User: An arginine on a strand of this target sits beside a leucine-rich helix. The protein is a nucleotidyltransferase from Ignavibacterium album, and its partner is an 85-residue minibinder.

Target: MKIDKEYILKFLRHNKNFLRKEFGVTEISLFGSFARGEETEDSDIDLFVDMPPDLHKLLSLIEFLENNLKRKIDIVRNREYLKQRLVRRIQEEKISA

Starting binder: SAIEEVEKELEELEKQKGDPKAMKKKMEKIARAIIKNKSFSPSLRKASRKLLKLVKRMDPNKDSEIFADLAGDLAQLIGIEAEKQ

Predicted structure:
Amino acid sequence: MKIDKEYILKFLRHNKNFLRKEFGVTEISLFGSFARGEETEDSDIDLFVDMPPDLHKLLSLIEFLENNLKRKIDIVRNREYLKQRLVRRIQEEKISA
Amino acid sequence: SAIEEVEKELEELEKQKGDPKAMKKKMEKIARAIIKNKSFSPSLRKASRKLLKLVKRMDPNKDSEIFADLAGDLAQLIGIEAEKQ
Repeated sequence: MKIDKEYILKFLRHNKNFLRKEFGVTEISLFGSFARGEETEDSDIDLFVDMPPDLHKLLSLIEFLENNLKRKIDIVRNREYLKQRLVRRIQEEKISA
Repeated sequence: SAIEEVEKELEELEKQKGDPKAMKKKMEKIARAIIKNKSFSPSLRKASRKLLKLVKRMDPNKDSEIFADLAGDLAQLIGIEAEKQ
């Protein structure tokens, strides 16, 4: 199955209410190679999320997304003390779902 | 107690800030210790199994910021477990 940023964004947008209710996700954005259109068959899907600090929900969210998108999911949860270089890179390339 | 032993390992994990390879190894050790000991709640043991699976596949050179986040979240969950005792 071919996965690109359009497929990922459509999936996230379609499931937005579910993600909010089940995992507390209030914002979710794609960044990294998929957002830049530079992905390979081995590329991870990089996501930037706003959600409460809840390890159970974070791990369940990753599991849900990996089961549905069939790719390794790397989540960066938005928090106050993230390294500024990472934040700037994410903000420059992110595409909001 | 088992909680106190895990809390000691968490303190050592904090000292390994800036060394993602060491943090990865320590997080795996902590997760395994929790999974193996039935005195921990089923909820914490289940989360620890999921955490171990995630940490094992992570690349310490690429995912360094995520380790600090996960370590903090794990510490919070262990603190909640300790309060129930």

How do they meet?

Reply: Every structure and outcome here is computed, with no experiment behind it. The binder's third and fourth helices lie against the target's L55, H56 and L59, ringed by salt bridges such as binder D73 to target R77. Each step mutates the binder and compares it with the reference, the best design so far.

User: What does Q76W do in the fourth helix?

Reply: It is inferior by the score. Binder Q76 only grazes target P53, and with tryptophan no reliable binding pose emerges. Rings often stack well on proline, but this one may be too large.

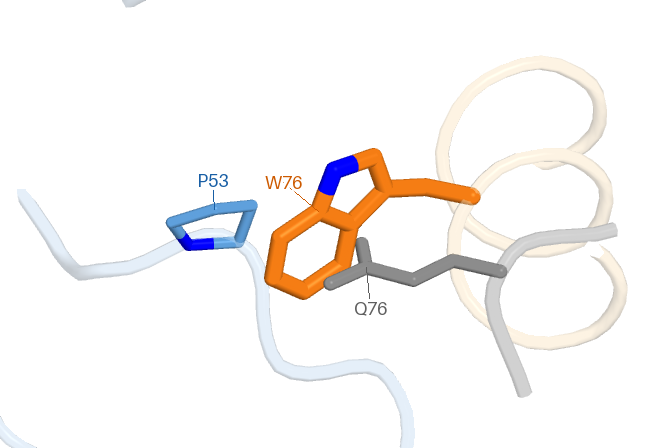
Q76W beside target P53, with the old side chain gray, the new one orange and target residues blue. Each close-up shows one of several predicted models, with close polar atoms joined by dashes; a bond that most other predictions lack is treated as absent in the text.

User: What about R57E, I66V, D69S and Q76V together?

Reply: The score is essentially unchanged, so the reference stays. Binder position 57 loses its salt bridges to target E66 and D74 but keeps a backbone hydrogen bond to K72. Binder positions 69 and 73 lose theirs to target R79, and neither valine makes much contact. These charge pairs seem dispensable, perhaps because water competes for them.

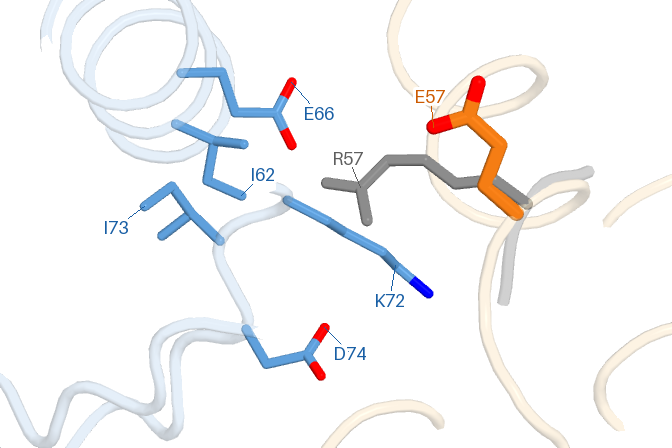
R57E with target E66, K72 and D74.

User: And E65Q with L77H?

Reply: By the score, the pair is inferior. Binder E65 rests against target K83 and L86, and binder L77 against target H56, whereas the variant cannot be placed reliably. Either the lost charge or the more polar histidine could be responsible.

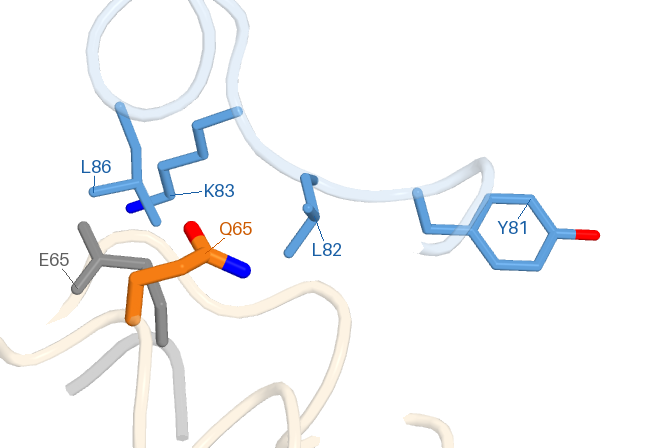
E65Q near target K83 and L86.

User: How does K50R fare in the third helix?

Reply: It is superior by the score and becomes the reference. Like lysine, arginine lies against target L59, hydrogen-bonds to S60 and pairs with E63. The differences lie elsewhere: binder D69 bonds to the backbone of target R77, and binder D73 reaches target P53 while losing R79. Binder R57 also loses a bond to target I73. A small shift in seating may explain the gain.

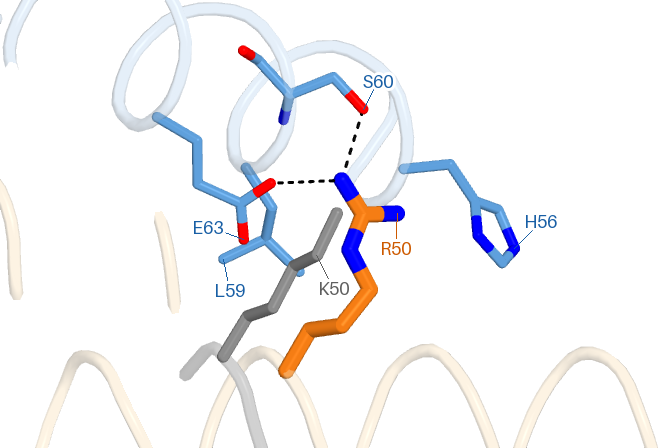
K50R with target L59, S60 and E63.

User: What happens with E65D?

Reply: The result is inferior by the score. The shorter acid stays against target L86 and adds a salt bridge to K83, while binder D73 leaves target P53. The contacts offer no clear explanation.

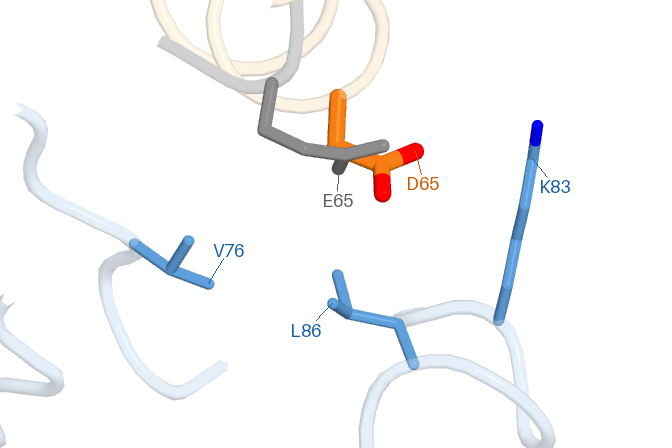
E65D with target V76, K83 and L86.

User: And L51Y with I66V?

Reply: This variant is inferior by the score. Tyrosine leans on target L55 instead of L59, and valine remains marginal. Binder S43 loses its hydrogen bond to target H56, and the contacts gained with K50R vanish. The larger ring may displace the helix, though it is not tested alone.

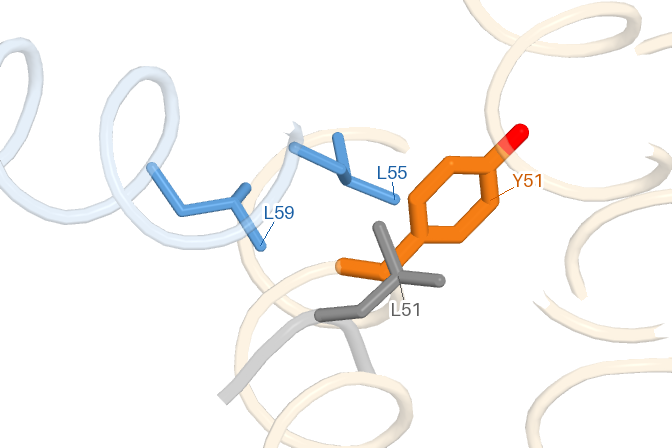
L51Y with target L55 and L59.

User: What about E65D with D73Y?

Reply: They are far inferior by the score, with no dependable pose. Binder D73 fits against target P53 and L55 while pairing with R77, and tyrosine cannot supply that charge. Since E65D alone costs less, D73Y probably adds to the damage.

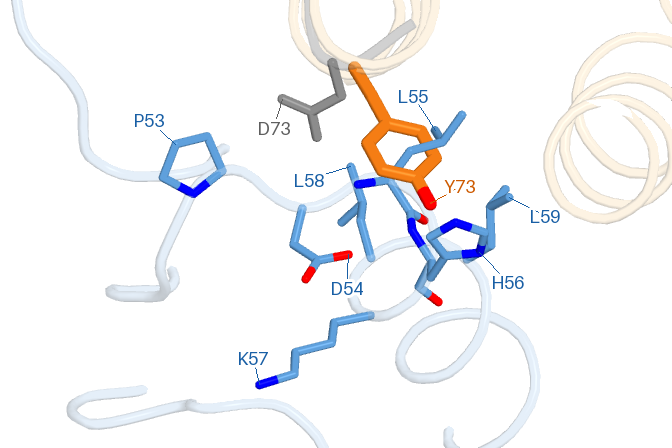
D73Y overlaid on the reference pose, near target P53, L55 and L58.

User: What does D63T do in the loop?

Reply: It is level with the reference by the score and is not kept. Binder D63 sits near the like charges of target D44 and D74 but pairs with K72, while threonine merely brushes D74. Removing both repulsion and attraction may cancel out.

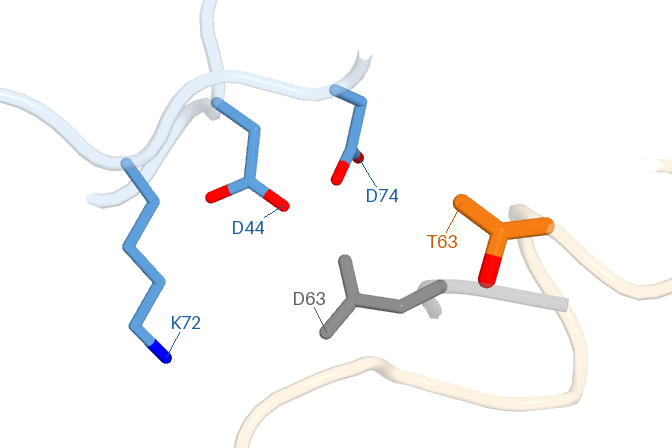
D63T with target D44, K72 and D74.

User: How about R50K, E65S, D69T and Q76F?

Reply: This set is far superior by the score, and all four enter the reference. Binder T69 hydrogen-bonds to target R79 and the I75 backbone, F76 settles on target P53, and S65 lightly touches the target's strand. The restored K50 makes only faint contact. Binder I66 gains a backbone bond to target D74, binder K62 bonds to target D42, and binder A47 meets target H56. Smaller, neutral side chains may let the helix approach the strand, but no single mutation can be credited.

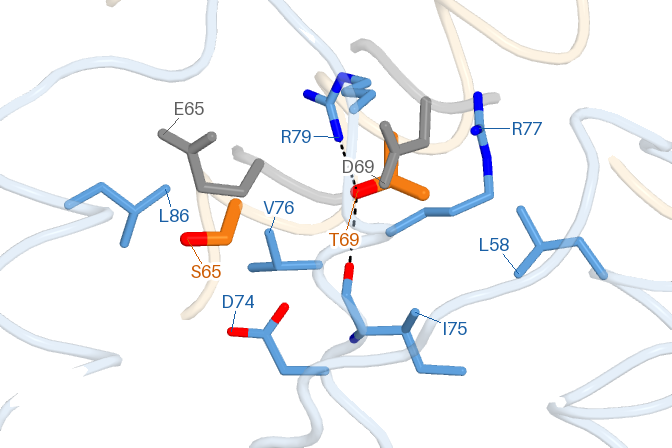
D69T and E65S with target D74, I75, R79 and L86.

User: And S43L, A68V, T69S and D73E?

Reply: The score marks them far inferior, and the pose becomes uncertain. Leucine cannot reproduce binder S43's hydrogen bond to target H56, serine lacks threonine's methyl, and valine adds bulk near target R79. Glutamate may overshoot binder D73's niche among target P53, L55, L58 and R77. Their effects cannot be separated.

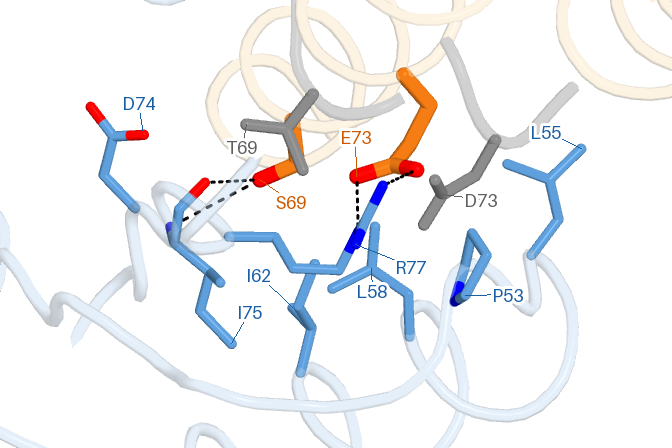
D73E and T69S with target L55, L58, I75 and R77.

User: What comes of S65D with F76I?

Reply: The pair is inferior by the score. Aspartate rests on target L86 and isoleucine still meets P53, but binder D73 loses target L58. An acid may suit the leucine's surroundings poorly, or isoleucine may cover proline less well than a flat ring.

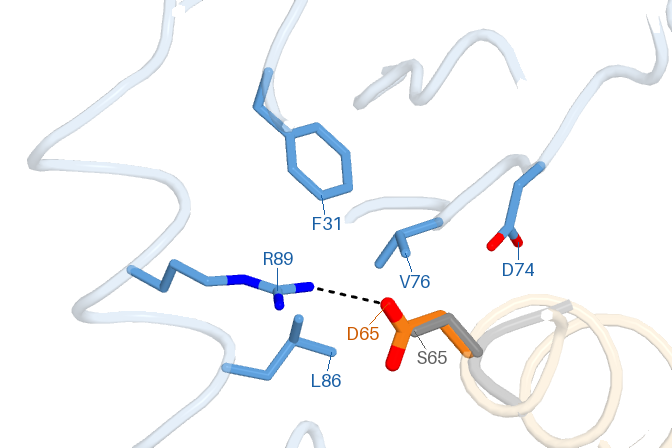
S65D with target D74, V76 and L86.

User: And S65D with A47T?

Reply: That combination is far inferior by the score. Binder T47 touches target L55 and hydrogen-bonds to H56, while binder S43 loses its own bond there. D65 again meets target L86, and binder I66 and T69 lose their bonds to the target's strand, which may outweigh the additions.

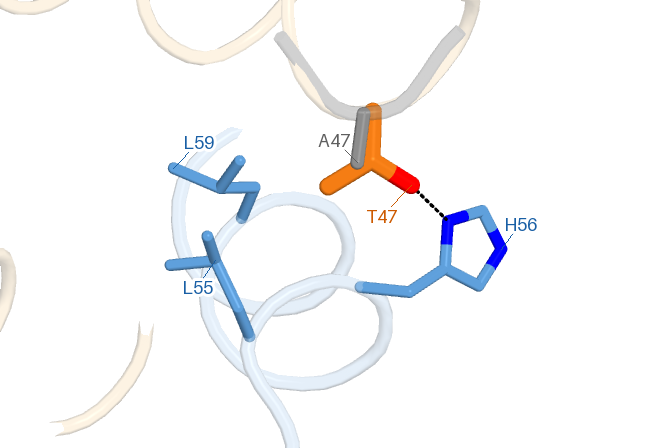
A47T with target L55, H56 and L59.

User: What about D63K and T69N?

Reply: By the score they are far inferior. Lysine turns repulsion into salt bridges with target D44 and D46, but asparagine bonds to the backbone of target R77 instead of I75. Binder D73 slips off target P53 and L58, suggesting that the helix shifts unfavorably.

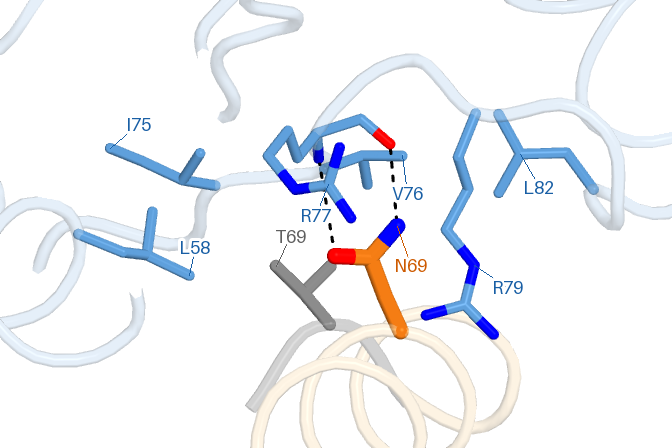
T69N with target I75, R77 and R79.

User: How do K50W, D63N, S65N and D73Y fare?

Reply: They come out far inferior by the score. Tryptophan spreads over target L55, H56 and L59, tyrosine contacts the stretch from target P52 to L55, and binder N65 bonds to target D74, while N63 holds nothing steadily. However, the salt bridge to target R77 is gone, and binder S43 and A47 leave target H56. Broader contact apparently does not ensure a better fit.

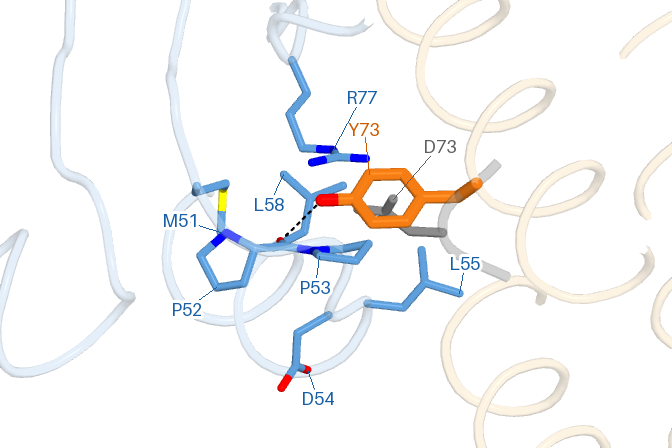
D73Y with target P52, P53, L55 and R77.

User: And R57S with G72A?

Reply: The pair is superior by the score and joins the reference. Serine hydrogen-bonds to target K72 without bringing a positive charge near it. Alanine meets target R79, where glycine had no steady contact, and generally stabilizes helices. Binder T69 gains packing on target L58 and binder D73 on target R77, although binder L77 leaves target H56. Either mutation could drive the gain.

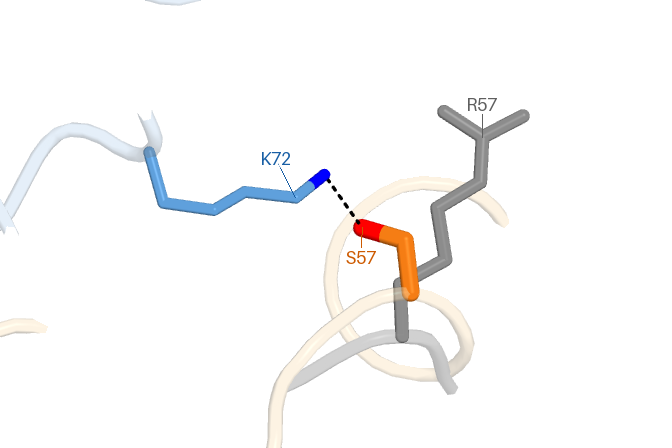
R57S beside target K72.

User: What about S64E, S65P, D73Q and F76H?

Reply: The variant is far inferior by the score and has no convincing pose. Proline lacks the amide hydrogen that binder S65 may use to bond target D74, and E64 puts an acid near that same aspartate. Glutamine cannot form a salt bridge with target R77, and histidine offers target P53 a more polar ring. Any could contribute.

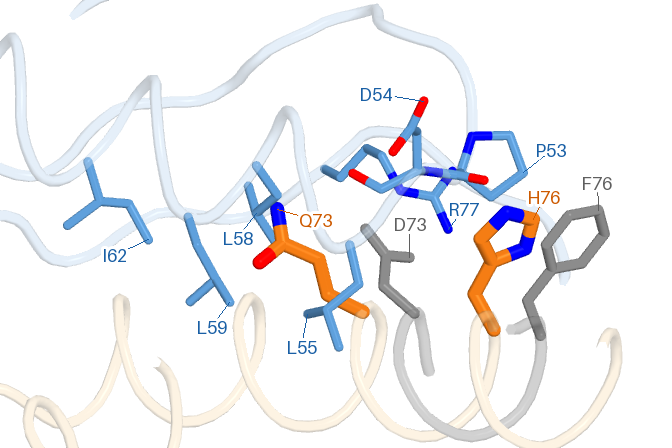
D73Q and F76H overlaid on the reference pose, near target P53, L55 and R77.

User: And K50L, A68L, D73E and L74M?

Reply: These are far inferior by the score, with no trustworthy placement. In the reference, binder K50 bonds to target S60 and E63, which leucine cannot do. The other mutations enlarge a side chain near target R79, lengthen the acid at R77 and alter the packing on L55, so the cause is unresolved.

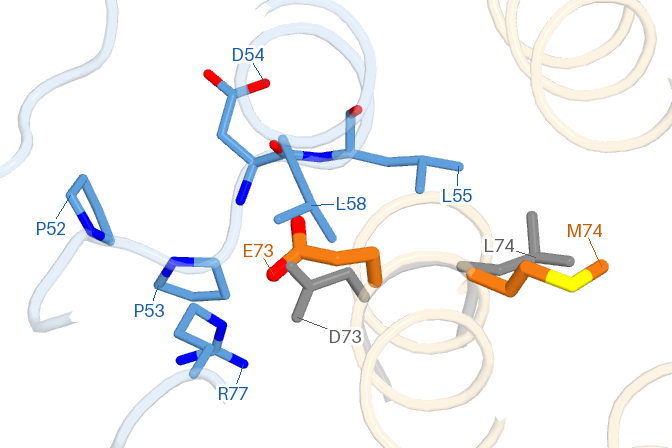
D73E and L74M overlaid on the reference pose, near target L55, L58 and R77.

User: What do L54R, S57D, A68E and D73N give?

Reply: A design far inferior by the score, whose pose is unresolved. Arginine replaces binder L54's nonpolar contact with target I62, and asparagine removes the charge facing target R77. The new acids near target K72 and R79 look complementary but evidently do not compensate.

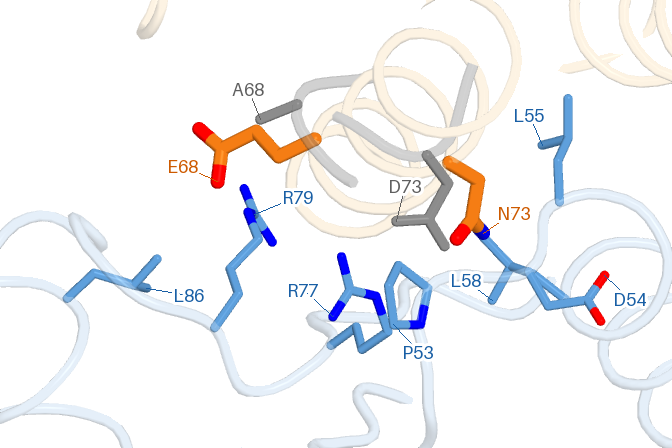
D73N and A68E overlaid on the reference pose, near target L55, R77 and R79.

User: And A47T with T69N?

Reply: Together they are far inferior by the score. Binder T47 bonds to target H56 as binder S43 lets go. N69 gives up threonine's packing on target L58 and I75 and its bond to the I75 backbone, while binder S65 loses its bond to target D74. Weaker contact along the strand plausibly contributes.

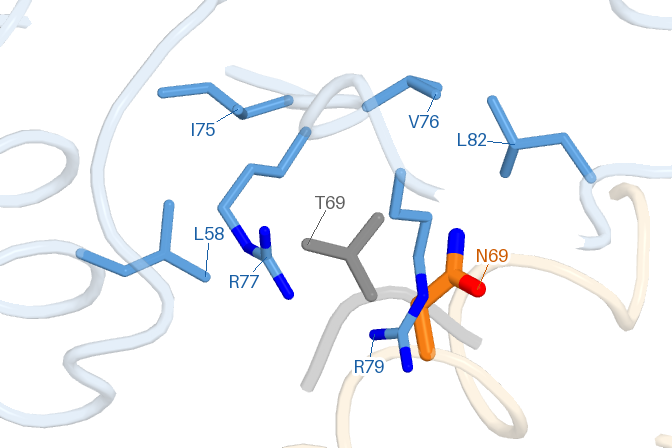
T69N with target L58, I75 and R79.

User: Which design is best overall?

Reply: The one carrying R57S, E65S, D69T, G72A and Q76F. It is far superior to the start by the score, with a confidently predicted interface.

Final binder: SAIEEVEKELEELEKQKGDPKAMKKKMEKIARAIIKNKSFSPSLRKASRKLLKLVKSMDPNKDSSIFATLAADLAFLIGIEAEKQ

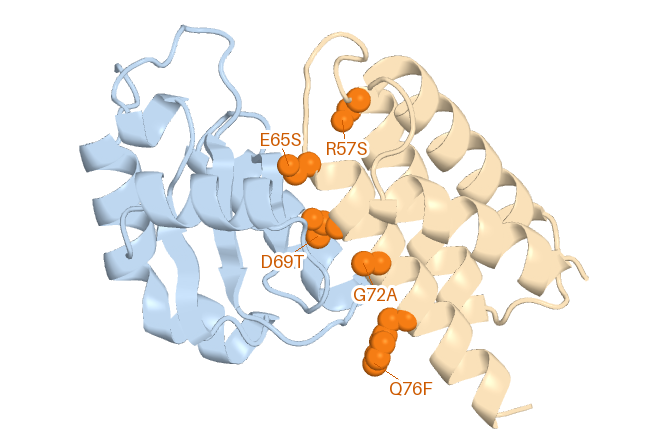
The final complex, with the target pale blue, the binder pale orange and side chains that differ from the start as orange spheres.

User: What does this target want from a binder?

Reply: The predictions favor nonpolar cover for its helix and close hydrogen bonding along its strand. Binder leucines 51, 54, 74 and 77 cover target L59, I62 and L55, and F76 lies on target P53. Binder S65, I66 and T69 hold target D74 and I75, with threonine offering both a hydroxyl and a methyl. Around them, the predictions favor small residues at binder positions 57 and 72, serine at 43 for target H56, and lysine or arginine at 50 for target E63.

Aspartate at binder position 73, facing target R77, looks especially worth keeping: every variant replacing it is far inferior, though all carry other mutations. The predictions disfavor tryptophan at 76 and aspartate at 65 and, less certainly, asparagine at 69, threonine at 47 and tyrosine at 51. They also give little reason to add salt bridges at the rim if the helix and strand contacts loosen.